Biochemist: The target is a HEPN domain-containing protein from Methanomicrobiales: MIFSWSQFVEIAEYLKEQGDNNQIPQEAAYRCSVSRAYYGAYRHAQNYAKDESSYMPETNGTDHVRLREWFEDKNMTPISRRLRRLHQWRKECDYNEPFQNIPNLLMCVQNSISTARDIIASLK

The starting minibinder is: QGLKSTEERRQAVIASLRKAERKSREYLAENAGDPGSKEVRDVRIQLRFDRLMREAIEAGDYDKIMRIMADPSLDPSDDDQ

Structure prediction before any mutation:
Amino acid sequence: MIFSWSQFVEIAEYLKEQGDNNQIPQEAAYRCSVSRAYYGAYRHAQNYAKDESSYMPETNGTDHVRLREWFEDKNMTPISRRLRRLHQWRKECDYNEPFQNIPNLLMCVQNSISTARDIIASLK
Amino acid sequence: QGLKSTEERRQAVIASLRKAERKSREYLAENAGDPGSKEVRDVRIQLRFDRLMREAIEAGDYDKIMRIMADPSLDPSDDDQ
Repeated sequence: MIFSWSQFVEIAEYLKEQGDNNQIPQEAAYRCSVSRAYYGAYRHAQNYAKDESSYMPETNGTDHVRLREWFEDKNMTPISRRLRRLHQWRKECDYNEPFQNIPNLLMCVQNSISTARDIIASLK
Repeated sequence: QGLKSTEERRQAVIASLRKAERKSREYLAENAGDPGSKEVRDVRIQLRFDRLMREAIEAGDYDKIMRIMADPSLDPSDDDQ
């Protein structure tokens, strides 16, 4: 891989910490943290797939599903499942009612960061 | 595990951003002949984001951090946003 996306997971953890310490508003910090953790893992996996077998990313939302299907086709189901969980957590942070999700938002952040690190470590 | 101090974590993210900036500049130099590809455009956005975020973190400028996170021109994410 020519360049890195893992810094987005470091940014995600940094943002979580600033939210925990009330240096920035917690809801915004945690939502941004989930988003960056997913994006870091997604683009890392996308680059892995591109490097391994000329996977051709789409420029639209179907690429998130296409990439997971590619990993299924390569018998890498645990990567596909982790990407699906991360994507779902990001969508919950983007589209679900913010106040109803606040009790679970910190757990989503912790799980997203951990899962993103697992994906990156598993793919080289 | 959260064994790192707050300052150690801040320095770690700064170091990670510097490394990513260096790798992105190398990629762009190696791919100067294909400036219109989606990958090159995404790497340019990533480089701008990483640099501005590193500068804001180094300065402790939390307002700037939030402005960077909210700026769609610095978001290399696809249409699923």

Structural biologist: Every structure and every effect on binding here is a computer prediction, not a measurement.

Biochemist: What happens with D42T, F49W and I57V, all in the binder's second helix?

Structural biologist: The variant is predicted to weaken binding. T42 gives up the aspartate's salt bridge to target R43. The bulkier W49 keeps target F8 and R36 but loses I11, while V57 still meets target Y14. Either loss could matter, and the starting design remains the running best.

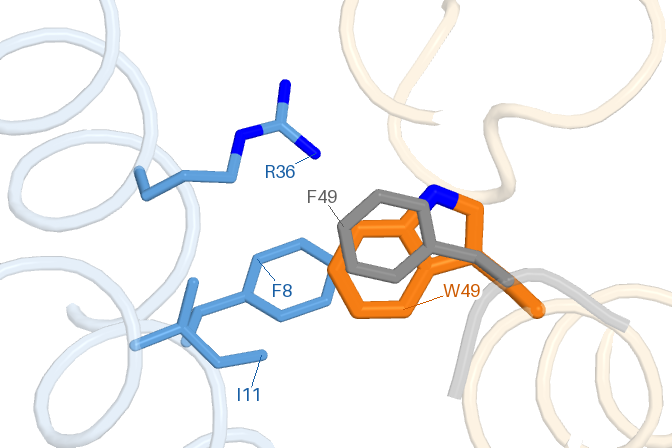
F49W beside target F8, I11 and R36, with the old side chain gray, the new one orange and target residues blue. These views use one predicted model apiece and draw its polar contacts as dashes; the text counts only contacts that most of the models share.

Biochemist: What about A20G in the first helix?

Structural biologist: It is computed to be strongly unfavorable. The alanine methyl rests against target Q7, which glycine hardly reaches, and binder L17 loses Q7 too. Glycine's flexibility may also loosen the helix.

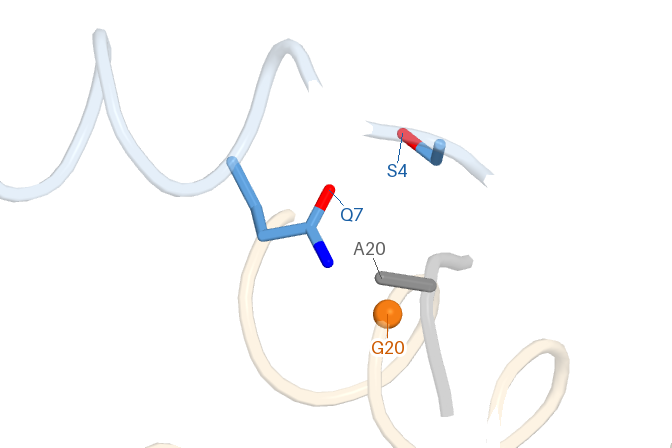
A20G near target S4 and Q7.

Biochemist: And R9D, D50S and P76L together?

Structural biologist: They are predicted to be very harmful. Binder R9 forms salt bridges with target E13 and E17, whereas D9 puts a negative charge beside E17. S50 loses the hydrogen bond to target Q7, and L76, in the tail loop, keeps target Y39 but loses F8. The binder shifts, and no single edit can be blamed.

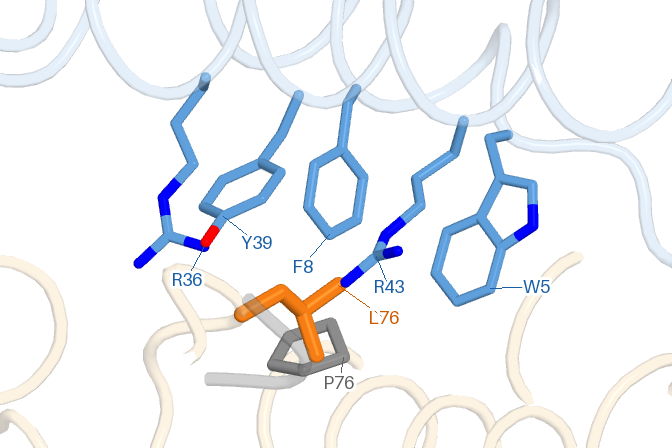
P76L among target W5, F8, R36, Y39 and R43.

Biochemist: How does F49Q fare?

Structural biologist: It is predicted to weaken binding greatly. The phenyl ring lies against target F8, I11 and R36, and with glutamine the binder has no reliable placement. I can't describe new contacts, but a polar amide probably suits that largely greasy patch poorly.

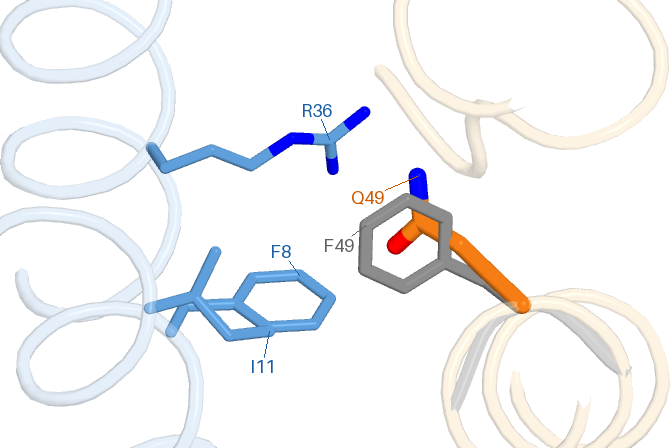
F49Q, overlaid on the earlier design's pose, with target F8, I11 and R36.

Biochemist: What does M69A do in the third helix?

Structural biologist: It is computed to be favorable, and becomes the running best. Methionine touches target L15, C32 and R36, while alanine keeps only C32. The binder resettles, bringing its F49 to target C32, M53 to L15 and I65 to I24, although its first helix loses some polar contacts. The smaller side chain may let its neighbors seat better.

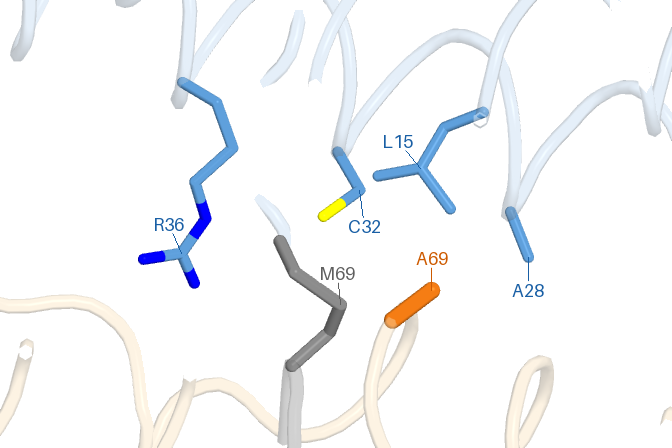
M69A with target L15, A28, C32 and R36.

Biochemist: On that background, what about K23E, Y62F and I65V?

Structural biologist: The combination is predicted to be harmful. E23 trades contact with target F3 for a backbone hydrogen bond to target S4, and F62 adds target Q18 to Q23 and I24. The shorter V65 leaves target I24 and only grazes Y14 and L15. The binder moves, and its F49 and M53 lose their new contacts, which may outweigh the gains.

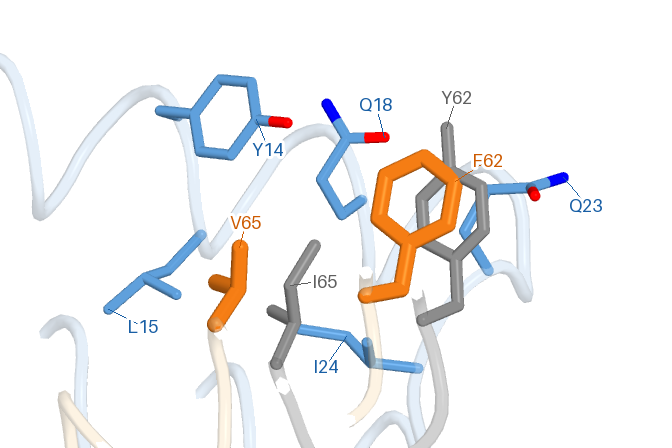
Y62F and I65V near target Y14, L15, Q18, Q23 and I24.

Biochemist: And V13I, A69L and D78V?

Structural biologist: These are computed to be highly unfavorable. I13 keeps the valine's contacts with target I11 and Y14, but V78 in the tail loses a hydrogen bond to target H64. L69 reaches target L15 as well as C32, while the binder shifts and its F49 leaves C32. That fits a preference for less bulk at 69, without isolating it.

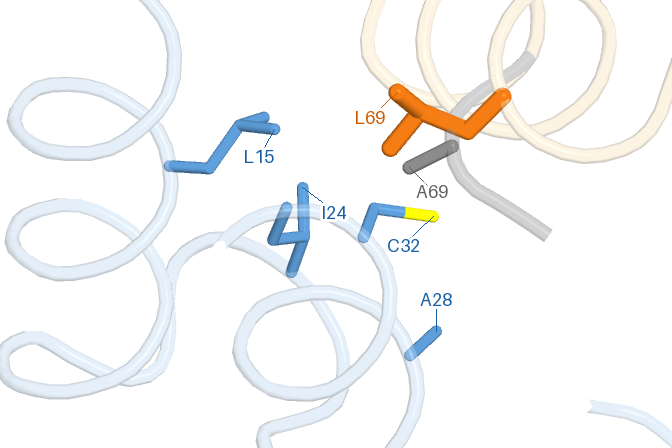
A69L with target L15, I24, A28 and C32.

Biochemist: What does Y62F do by itself?

Structural biologist: It is predicted to weaken binding. Without its hydroxyl, the ring still lies against target Q23 and I24. Elsewhere, binder M53 loses target L15 and binder Q81 gains target Y95. The local contacts don't explain the result.

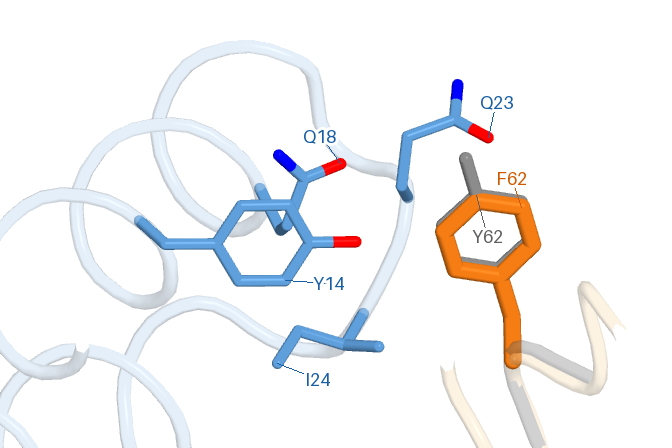
Y62F beside target Y14, Q18, Q23 and I24.

Biochemist: How about R9K, F49V and A69G?

Structural biologist: They are predicted to be severely harmful. Beforehand, binder R9 pairs with target E17, F49 covers target I11, C32 and R36, and A69 touches C32. Afterwards, the binder's position is too uncertain to read contacts. Lysine keeps the charge, so I suspect the shrunken hydrophobic surface, though the edits can't be separated.

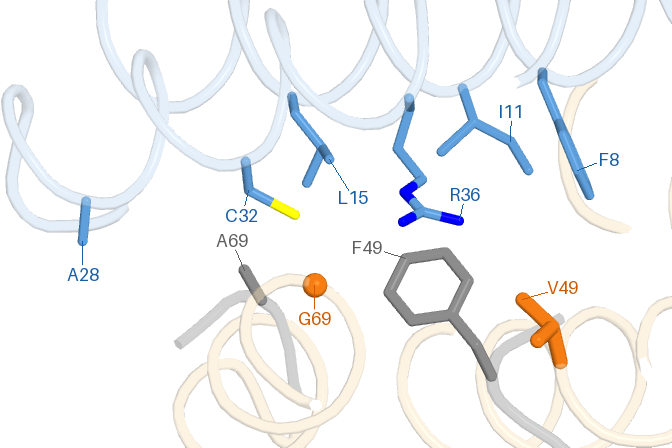
F49V and A69G with target F8, I11, L15, A28, C32 and R36.

Biochemist: What about S24A, Q46A and Y62F?

Structural biologist: This variant is predicted to strengthen binding, and all its edits join M69A in the running best. A24 rests on target F3, which serine only brushes. Q46 touches target F8 and Y39 and hydrogen-bonds to R36, whereas A46 nestles against target F3, W5 and F8. F62 adds target Q18, and as the binder shifts, its E39 pairs with target R43. Since Y62F alone is computed to be unfavorable, small nonpolar groups against the aromatic rings plausibly drive the gain, but neither alanine is tested separately.

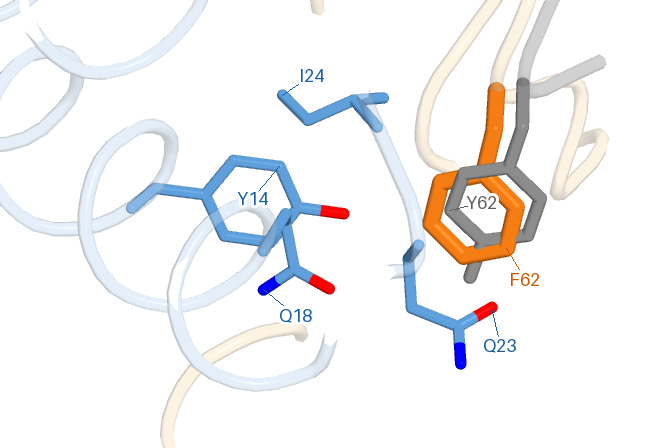
Y62F with target Y14, Q18, Q23 and I24.

Biochemist: From there, what do R9E, L17H and Y27F do?

Structural biologist: They are predicted to weaken binding sharply. E9 loses the salt bridge to target E17 and finds no lasting partner. H17 still touches target I11 and F27 still touches target F3, but binder V13 loses target E10 and I11. An acid facing a glutamate is a likely culprit, as with R9D, although both come with other edits.

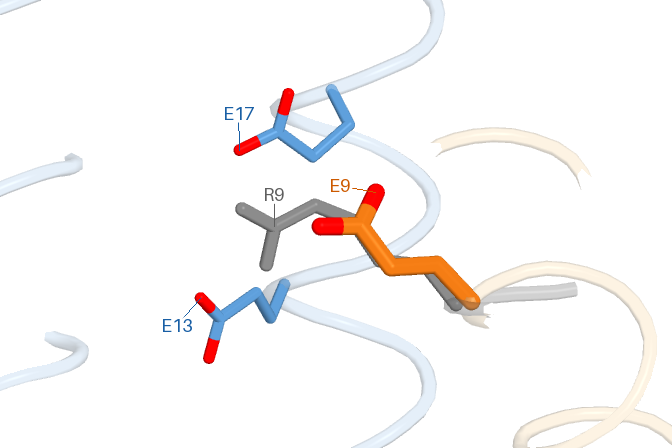
R9E near target E13 and E17.

Biochemist: And A20D, D42L and P76V?

Structural biologist: The set is computed to be very unfavorable. D20 stays against target Q7, but puts a charge where a methyl was. L42 still touches target W5 and R43, yet cannot form the salt bridge. V76 keeps proline's contacts with target W5, F8 and Y39 and adds a backbone hydrogen bond to R43. The lost charge pair may contribute, as may binder V13 slipping off target E10 and I11.

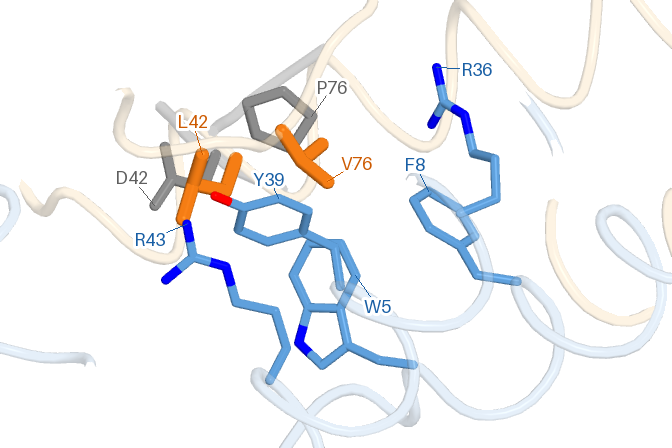
P76V and D42L among target W5, F8, R36, Y39 and R43.

Biochemist: What comes of V13L, E39K and Q81I?

Structural biologist: They are predicted to be markedly harmful. L13 keeps target E10 and Y14 but loses I11. K39 replaces salt bridges to target R43 and K50 with a positive charge near K50. At the tail's tip, I81 touches target R90, and the backbone hydrogen bond to target Y95 disappears. Charge repulsion is my main suspect, though it isn't isolated.

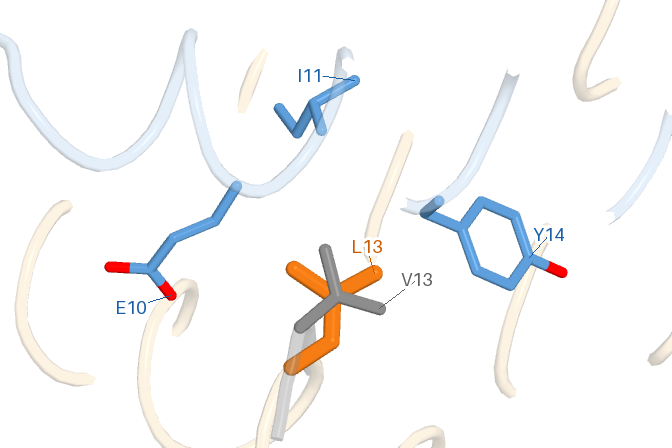
V13L with target E10, I11 and Y14.

Biochemist: What about A70W in the third helix?

Structural biologist: It is computed to be unfavorable. Alanine only skims target C32, while tryptophan lies against target A28 and R31 and hydrogen-bonds to the A28 backbone. However, binder M66 loses target C32, so the large ring may disturb the fit next door.

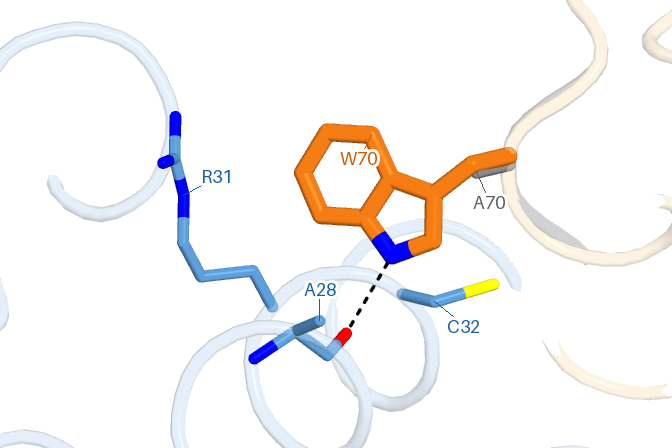
A70W beside target A28, R31 and C32.

Biochemist: And D80E in the tail?

Structural biologist: It is predicted to be harmless but no help, so the running best stands. The longer glutamate keeps the hydrogen bond to target H64 and leans on that ring, perhaps making up for the lost salt bridge to target R90.

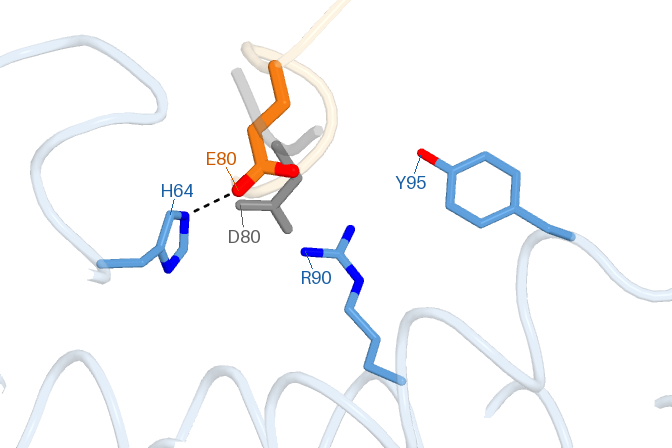
D80E near target H64, R90 and Y95.

Biochemist: What does D75E do?

Structural biologist: It is computed to be about neutral and is not kept. E75 leaves the salt bridge with target R90 and only brushes target S35 and R36. Binder D80 also loses its pairing with R90, while binder D78 gains a hydrogen bond to target H64. The tail seems able to swap polar partners.

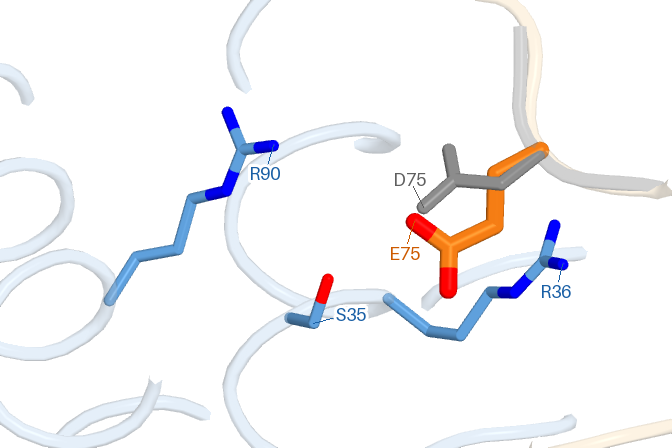
D75E with target S35, R36 and R90.

Biochemist: How does L17S in the first helix fare?

Structural biologist: It is predicted to leave binding essentially unchanged, and is not carried forward. Serine gives up leucine's contact with target I11 and barely reaches Q7. New hydrogen bonds from binder S16 to target Q7 and binder K23 to target S4 may compensate.

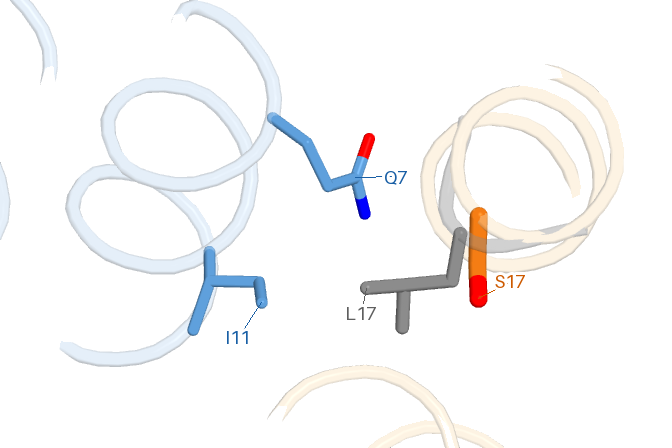
L17S near target Q7 and I11.

Biochemist: Which design is best overall?

Structural biologist: The one carrying S24A, Q46A, Y62F and M69A, which has a confidently modelled interface and is predicted to bind far better than the start: QGLKSTEERRQAVIASLRKAERKAREYLAENAGDPGSKEVRDVRIALRFDRLMREAIEAGDFDKIMRIAADPSLDPSDDDQ

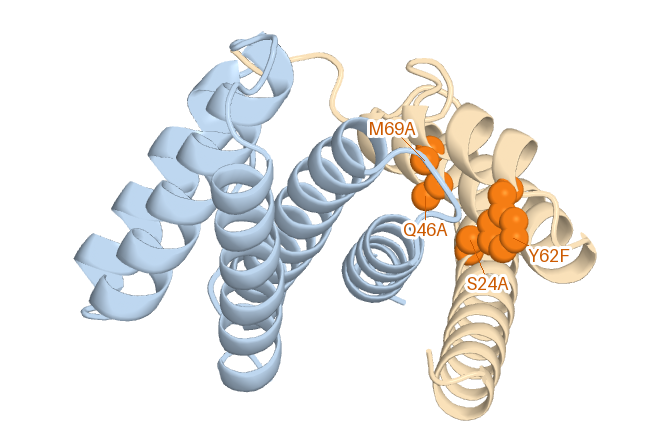
The final complex, with the target pale blue, the binder pale orange and side chains that differ from the start as orange spheres.

Biochemist: So what does this target want from a binder?

Structural biologist: The predictions favor a close-fitting nonpolar center, with phenylalanine at binder position 49 against target F8, I11 and R36. They favor alanine at 20 against target Q7 and at 69 against target L15 and C32. With less certainty, they also favor alanine at 24 and 46, by the target's aromatic cluster. Binder V13, F62, M66 and P76 extend that surface.

Around it, evidence from combined edits points to complementary charges: arginine at binder 9 for target E17, and acids at 39 and 42 for target R43 and K50. Binder positions 17, 75 and 80 tolerate the substitutions tried. The predictions argue against reversing those charges, glycine at 20, a polar side chain at 49, and bulk at 69 or 70, where extra contacts don't bring better predicted binding.